Engineer: The target is a HEAT repeat domain-containing protein from Bacteroidota, possibly just one domain of it: MNRKEFYSLLDNWENIHLLINYLTDYPNQLDALIAIGLSNDQKENWRAIWIADKIHEKHPELIRPYLGQLTEALKTTSCDSKLRHLLKLISLNPIDQQHLSFLLAYCLELVDNATSPIANRVHGMQILFEISEQEPELKPELIQLFEHELEKHESPAIRSRGKRLLKKLYSAT

The starting design is a 71-residue minibinder: MYSPIAEFAMSLAQRLARERRSGDDSDGDDDDEEVEEELRRRIRAEFPDVEDDRLRSLVRTGRLVVILELR

Folding the sequences together gives this model.
């Protein structure tokens, strides 16, 4: 399936569920899907990452080879819907050593910014915790960060995730 | 959105970590404070108009990047 055919299908939400089934059966077509999702040339390309997220729910092994490219896409993506699915996928998979410093910096800024969408900040908190599992010396700073966020925030999603992650962080000390 | 100042701050933190791996500056007990002051000084020199709250955040992030790079 070529790029023009993919964009034609991505314009129609009724076809997207059929596309998920097709790509699960023909995973050699995932390279084309991911290439569309990594591009910024059309507003519907975030739907390609949404499809990757849905495939990952049942078949994480099909998406995991693309995690390096998906992580690099954070550097050039400004679409909040695309960012949400990218961050979710990153949070659900092992983090490559080469991306630890970048994700640390990216997610600290994301969580600290009150204008960031709530779902993105929640995924950022999870990623920060996972980085601290690889480098426990970071945990005291994350405790301070998450305690501060809980004191200031009214969002139930941030409070719920922050409480769960703090419980884990406290038990590691 | 990944910004030029954030890119500069991370690149700077990685360079400081490489310098400290060589051992040239590692004889004090206050290494964290020394890293923070150097980050603050160099970021402000390159971006003189940076807001104080933004600078504090970038310095904190950079210090943590140094920790991660030195592990």
């Amino acid at each position: 399936m070529n790029r023009k055919e993919f964009y034609s299908l991505l314009d129609n939400w009724e076809n997207i569920h059929l596309l998920i089934n097709y790509l699960t059966d023909y995973p050699n077509q995932l390279d084309a899907l991911i290439a569309i999702g990594l591009s910024n040339d059309q507003k519907e390309n975030w739907r390609a990452i949404w499809i990757a997220d849905k495939i990952h729910e049942k078949h994480p092994e099909l998406i995991r080879p693309y995690l390096g490219q998906l992580t690099e896409a954070l550097k050039t993506t400004s679409c909040d819907s695309k960012l949400r699915h990218l961050l979710k996928l990153i949070s659900l998979n092992p983090i490559d050593q080469q991306h630890l410093s970048f994700l640390l910096a990216y997610c600290l800024e994301l969580v600290d910014n009150a204008t960031s969408p709530i779902a993105n900040r929640v995924h950022g908190m999870q990623i920060l915790f996972e980085i601290s599992e690889q480098e426990p010396e970071l945990k005291p700073e994350l405790i301070q960060l998450f305690e501060h966020e809980l004191e200031k925030h009214e969002s139930p999603a941030i409070r719920s995730r922050g409480k769960r992650l703090l419980k884990k962080l406290y038990s590691a000390t | 959105m990944y910004s030029p100042i954030a890119e500069f701050a991370m690149s700077l933190a990685q360079r400081l970590a490489r310098e400290r791996r060589s051992g040239d500056d590692s004889d004090g007990d206050d290494d964290d404070e020394e890293v923070e002051e150097e980050l603050r000084r160099r970021i402000r020199a390159e971006f003189p108009d940076v807001e104080d709250d933004r600078l504090r955040s970038l310095v904190r992030t950079g210090r943590l990047v140094v920790i991660l790079e030195l592990r």

How does it sit?

Analyst: Mostly along its third helix. Binder Thr61, Leu64, Ile67 and Leu68 cover a largely hydrophobic patch that includes target Leu100, Leu104, Ala105, Leu108 and Leu138. Around it, binder Arg54 and Arg63 form salt bridges with target Glu109 and Glu141, while Tyr2 and Met10 rest on target Phe102. All structures and outcomes here are computed, with each sequence change judged from a predicted interface rather than measured.

Engineer: Briefly, what do tyrosine in place of Met10 and arginine in place of Glu33 do to binding?

Analyst: They improve it, in the prediction, and this design becomes the baseline. Met10, in the first helix, touches only target Phe102. Tyrosine also reaches Ser101 and Ala105 and hydrogen-bonds to the Phe102 backbone. Position 33 has no lasting target contact either way, so the broader ring is the likelier cause, though the two are not separated.

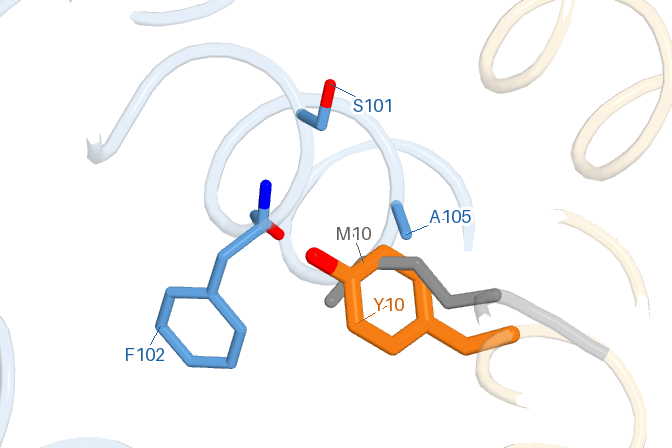
Tyrosine replacing binder Met10 beside target Ser101, Phe102 and Ala105, with the old side chain gray, the new one orange and target residues blue. Only one of the repeated predictions is pictured each time, with dashes for its possible hydrogen bonds; the discussion ignores those that don't recur across predictions.

Engineer: Describe the change in predicted affinity with asparagine in place of Arg54 and isoleucine in place of Leu64.

Analyst: It falls steeply, and the model finds no reliable placement. In the baseline, Arg54 pairs with target Glu109 and Leu64 lies against Leu138 and Glu141. Asparagine lacks the charge and isoleucine branches nearer the backbone, but neither can be singled out.

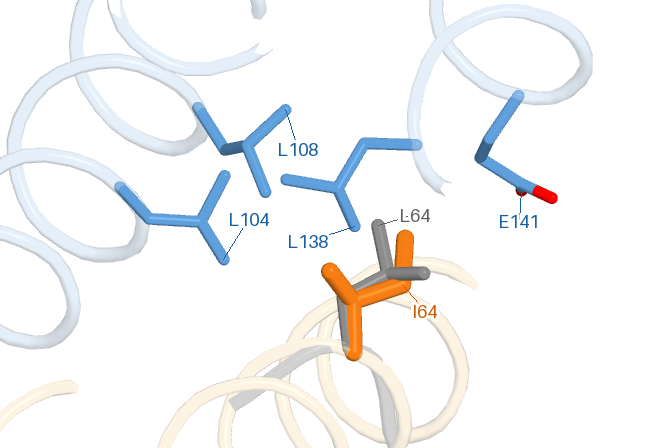
Isoleucine replacing binder Leu64, overlaid on the earlier pose, near target Leu104, Leu108, Leu138 and Glu141.

Engineer: With arginine in place of Ala6 and tyrosine in place of Ser57, would you call the binder stronger or weaker?

Analyst: Much weaker, as modelled. Position 6 still touches target Glu109, though arginine forms no salt bridge. Tyrosine trades the serine's hydrogen bond with Asp112 for packing there and a bond to the Leu108 backbone. Both new side chains are bulky, so crowding is plausible.

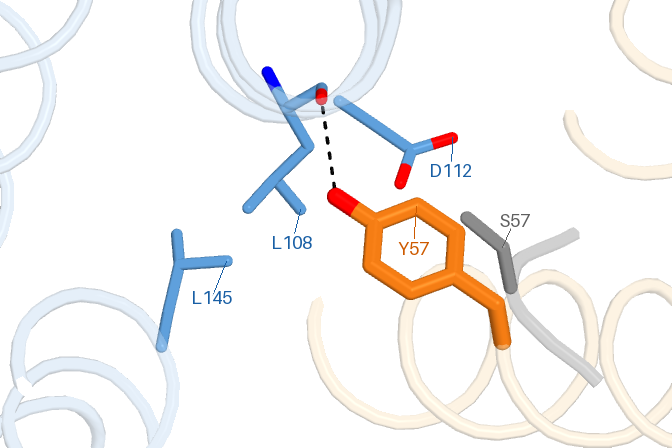
Tyrosine replacing binder Ser57, with target Leu108, Asp112 and Leu145.

Engineer: Is phenylalanine in place of Leu68, with aspartate in place of Glu69, deleterious to binding?

Analyst: Yes, it is predicted to be severely so, leaving no trustworthy pose. Leu68 normally nestles among target Leu100, Ser101, Leu104 and Glu135, and Glu69 hydrogen-bonds to Ser101. A rigid ring may fit that hollow poorly, and the shorter acid may not reach.

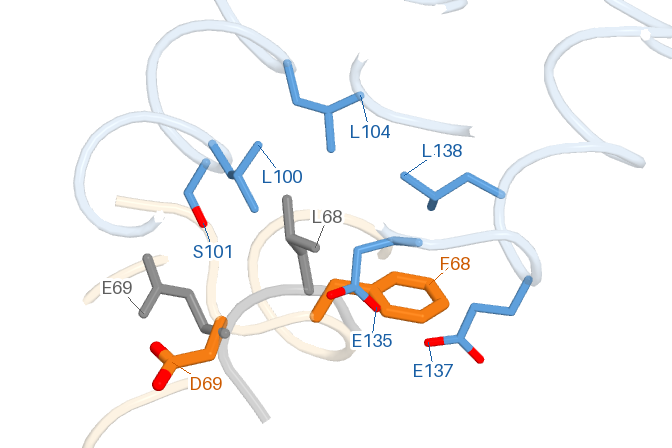
Phenylalanine and aspartate replacing binder Leu68 and Glu69, overlaid on the earlier pose, near target Leu100, Ser101, Leu104 and Glu135.

Engineer: How about isoleucine in place of Tyr2 and methionine in place of Arg63?

Analyst: They impair predicted binding. Position 2, in the opening loop, shifts from target Ser78 to Tyr106. Uncharged methionine gives up the Glu141 salt bridge, and binder Ser57 loses its bond to Asp112. A new hydrogen bond from binder Tyr10 to Ser101 apparently does not compensate.

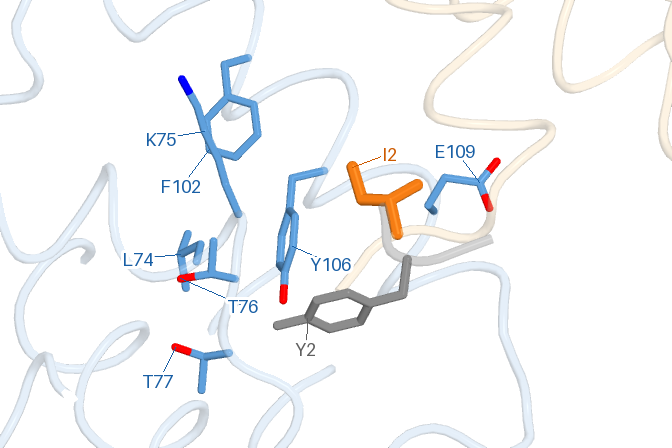
Isoleucine replacing binder Tyr2, with target residues including Phe102, Tyr106 and Glu109.

Engineer: What happens to affinity with phenylalanine in place of Leu64 and asparagine in place of Glu69?

Analyst: Predicted affinity drops sharply, and the binder's position becomes uncertain. The ring may be too large for leucine's place beside target Leu138 and Glu141, while asparagine is a shorter, neutral partner for Ser101. Either could be responsible.

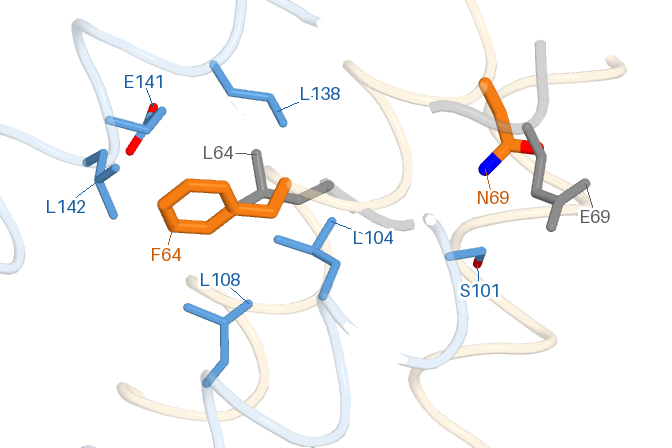
Phenylalanine and asparagine replacing binder Leu64 and Glu69, with target Ser101, Leu104, Leu108, Leu138 and Glu141.

Engineer: Stronger or weaker with phenylalanine in place of Tyr10 and alanine in place of Leu64?

Analyst: Weaker, by prediction. Phenylalanine keeps tyrosine's packing but loses the hydrogen bond to the target Phe102 backbone. Alanine only grazes Leu104, Leu108 and Leu138, probably leaving space that leucine fills.

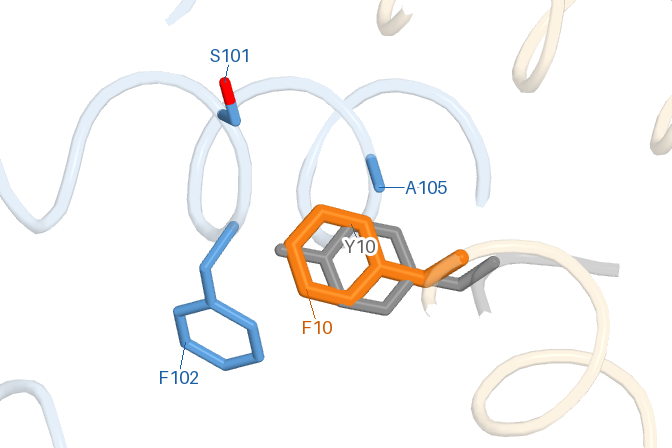
Phenylalanine replacing binder Tyr10, with target Ser101, Phe102 and Ala105.

Engineer: Does binding suffer with isoleucine in place of Thr61 and arginine in place of Leu68?

Analyst: Yes, the predicted loss is large, and no convincing complex emerges. Isoleucine adds bulk where threonine meets target Ala105 and Leu108. Arginine brings a charge toward Leu100 and Leu104, which is likely costly among hydrophobic side chains.

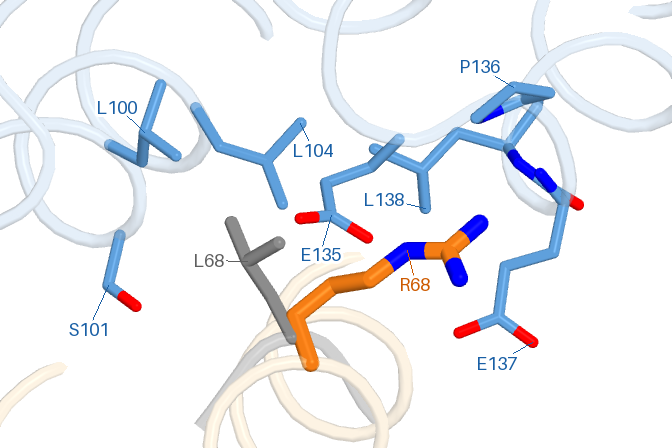
Arginine replacing binder Leu68, overlaid on the earlier pose, near target Leu100, Leu104, Glu135 and Leu138.

Engineer: In short, what comes of methionine in place of Arg63 with phenylalanine in place of Leu68?

Analyst: Modelled binding is badly impaired. The ring keeps leucine's neighbors and adds target Leu138, but the Glu141 salt bridge goes, and binder Tyr10 lets go of Ser101 and Phe102. Contacts appear elsewhere, including a salt bridge from binder Arg54 to Asp112, suggesting that the binder shifts at its first helix's expense.

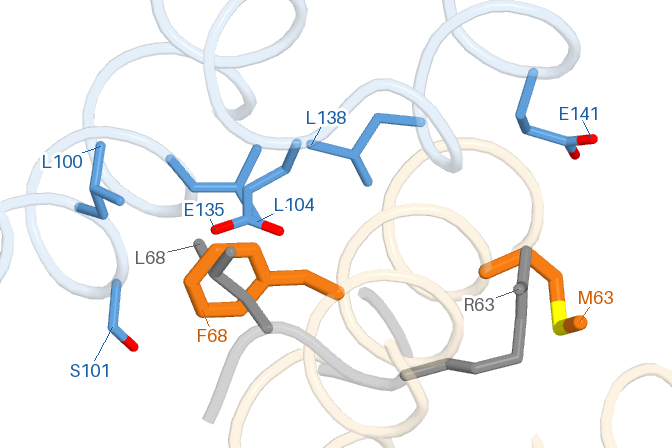
Phenylalanine and methionine replacing binder Leu68 and Arg63, with target Leu100, Leu104, Leu138 and Glu141.

Engineer: How does affinity respond to tyrosine in place of Leu68 and histidine in place of Arg71?

Analyst: It falls a long way in the model. Tyrosine gains a hydrogen bond to the target Leu138 backbone but leaves Ser101. The terminal Arg71 pairs with Glu137 in this baseline, whereas the shorter, mostly neutral histidine just brushes Gln97 and Glu135.

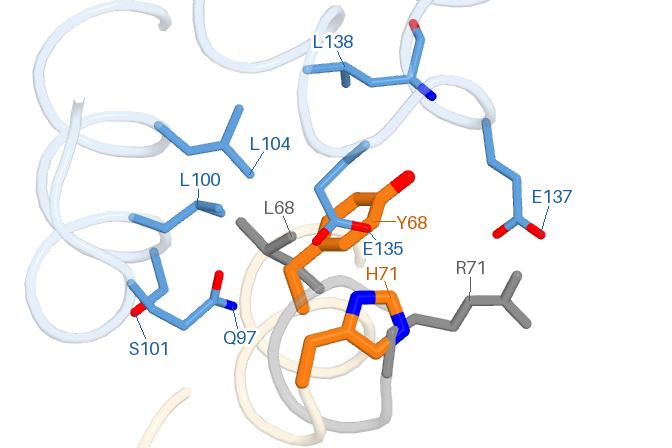
Tyrosine and histidine replacing binder Leu68 and Arg71, with target Gln97, Ser101, Glu135, Glu137 and Leu138.

Engineer: Would alanine in place of Arg54 and glycine in place of Leu68 make a stronger or weaker binder?

Analyst: A far weaker one is expected, with no dependable pose. Alanine cannot pair with target Glu109. Glycine offers nothing to the hollow by Leu100 and Leu104, and may also loosen the helix.

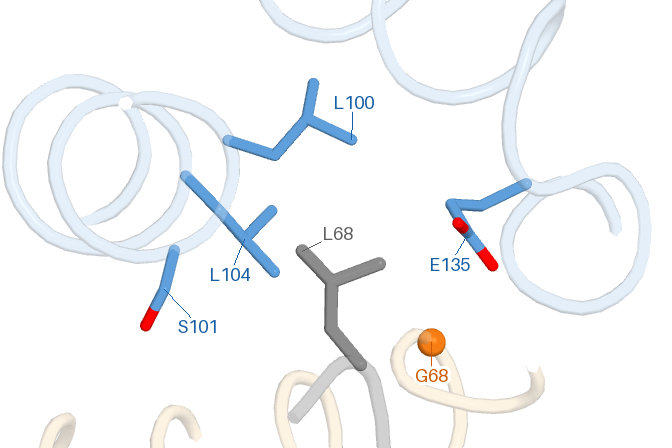
Glycine replacing binder Leu68, with target Leu100, Ser101, Leu104 and Glu135.

Engineer: Is valine in place of Leu58, with phenylalanine in place of Ile67, deleterious?

Analyst: No, the prediction finds it advantageous, and both substitutions join Tyr10 and Arg33 in the new baseline. Position 58 only skims target Glu109 either way. Ile67 rests on Glu137 alone in the previous baseline, while phenylalanine covers Leu138 too, and binder Tyr2 picks up Leu110. The wider hydrophobic cover may explain the gain, though valine could contribute.

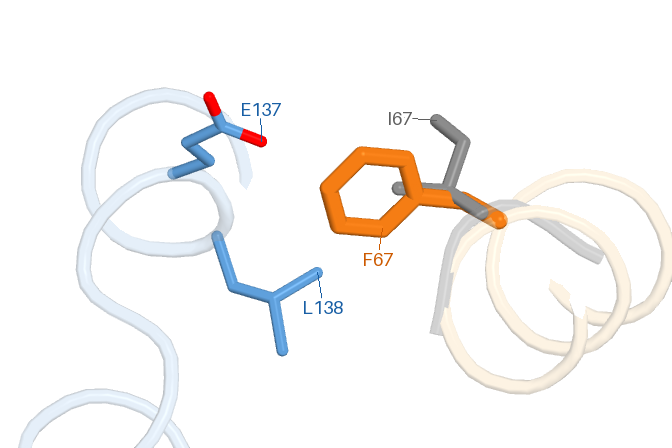
Phenylalanine replacing binder Ile67, with target Glu137 and Leu138.

Engineer: Briefly, histidine in place of Arg54 and glycine in place of Arg71?

Analyst: They impair computed binding. Arg54 pairs with target Glu109, and Arg71 now pairs with Glu135. Neither replacement holds a target contact, so both salt bridges disappear, with their separate costs unknown.

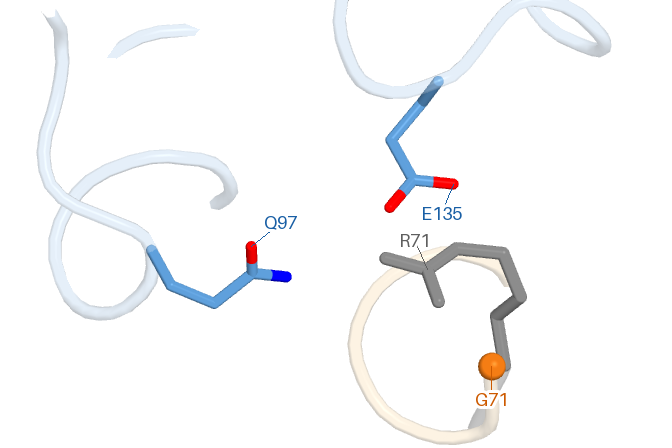
Glycine replacing binder Arg71, with target Gln97 and Glu135.

Engineer: Describe the effect of arginine in place of Leu68 and alanine in place of Arg71.

Analyst: Predicted affinity plunges. Arginine hydrogen-bonds to target Gln97 and Ser101 and still touches Leu100, but abandons Leu104, Glu135 and Leu138. Alanine loses the Glu135 salt bridge, and binder Tyr2 leaves Leu83 and Leu110. The polar bonds seem a poor exchange for leucine's packing.

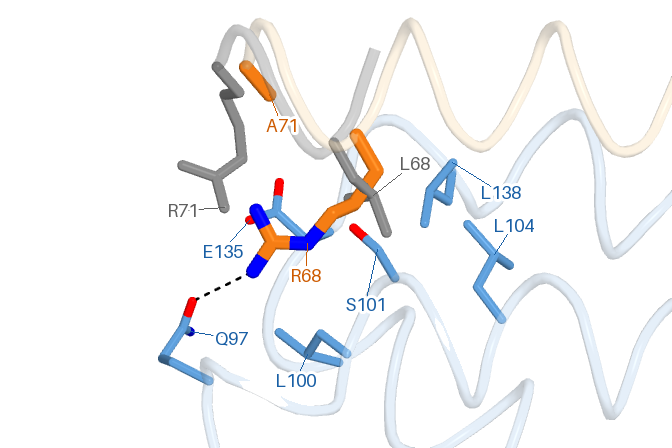
Arginine and alanine replacing binder Leu68 and Arg71, with target Gln97, Ser101, Leu104, Glu135 and Leu138.

Engineer: Stronger or weaker with histidine in place of Ala6 and methionine in place of Val65?

Analyst: Far weaker, according to the model. Histidine adds a hydrogen bond to target Glu109, and methionine packs against Ala105, which valine only grazes. Yet binder Met1 loses Ala105, and Tyr2 loses Leu83 and Leu110. The extra bulk may displace the binder's opening loop.

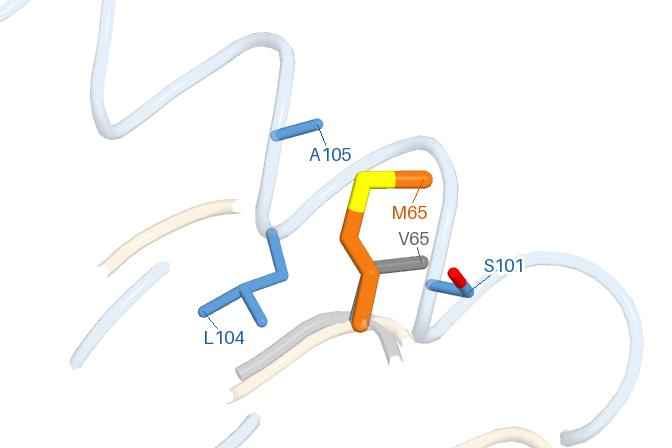
Methionine replacing binder Val65, with target Ser101, Leu104 and Ala105.

Engineer: Is alanine in place of Phe8, with glutamate in place of Arg54, harmful to binding?

Analyst: No, it is predicted to be about neutral, so the baseline stands. Position 8 has no persistent target contact either way. Glutamate loses the salt bridge to target Glu109, and binder Ser57 loses Asp112, while the backbone of binder Ser3 gains a hydrogen bond to Glu109. That bridge therefore looks dispensable, and the earlier losses involving Arg54 may owe more to the accompanying substitutions.

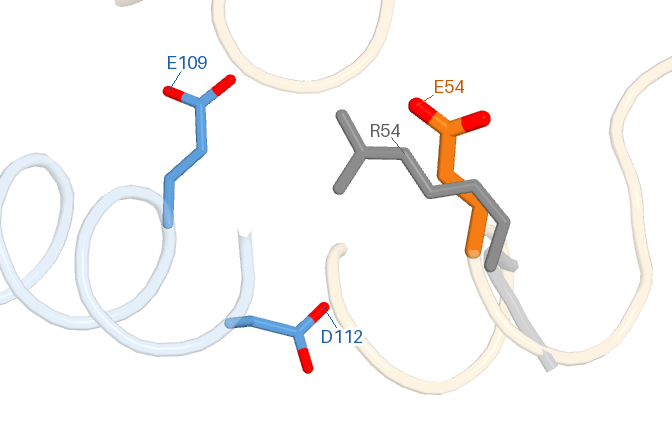
Glutamate replacing binder Arg54, with target Glu109 and Asp112.

Engineer: Which design comes out best overall?

Analyst: The one carrying Tyr10, Arg33, Val58 and Phe67, which has a confidently modelled interface and is predicted to bind better than the start: MYSPIAEFAYSLAQRLARERRSGDDSDGDDDDREVEEELRRRIRAEFPDVEDDRLRSVVRTGRLVVFLELR

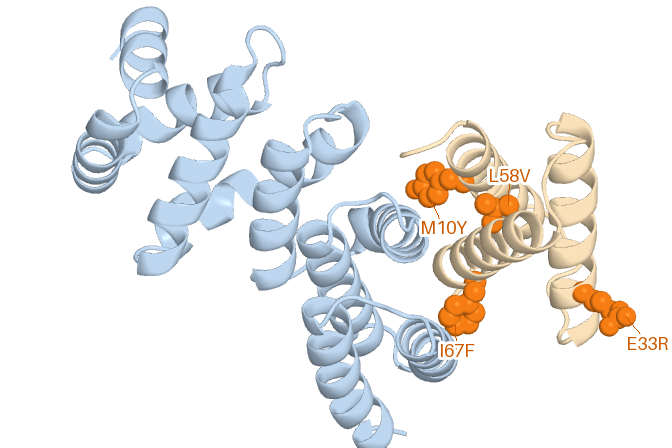
The final complex, with the target pale blue, the binder pale orange and side chains that differ from the start as orange spheres.

Engineer: So what does this target want from a binder?

Analyst: Substitutions come in pairs, so each preference is an inference. The predictions favor leucine at binder positions 64 and 68, over the patch around target Leu100, Leu104 and Leu138. Every design replacing either fares worse, and always far worse at 68, whether the replacement is aromatic, charged or tiny.

Rings are favored at the edges: tyrosine at 10, bonding to the target Phe102 backbone, and phenylalanine at 67, covering Glu137 and Leu138. The predictions also lean toward keeping Tyr2, Glu69 beside target Ser101, and arginines at 63 and 71 facing target glutamates, while Arg54 seems negotiable. They discourage extra bulk at binder positions 6, 57, 61 and 65, and new hydrogen bonds that come at the cost of existing packing.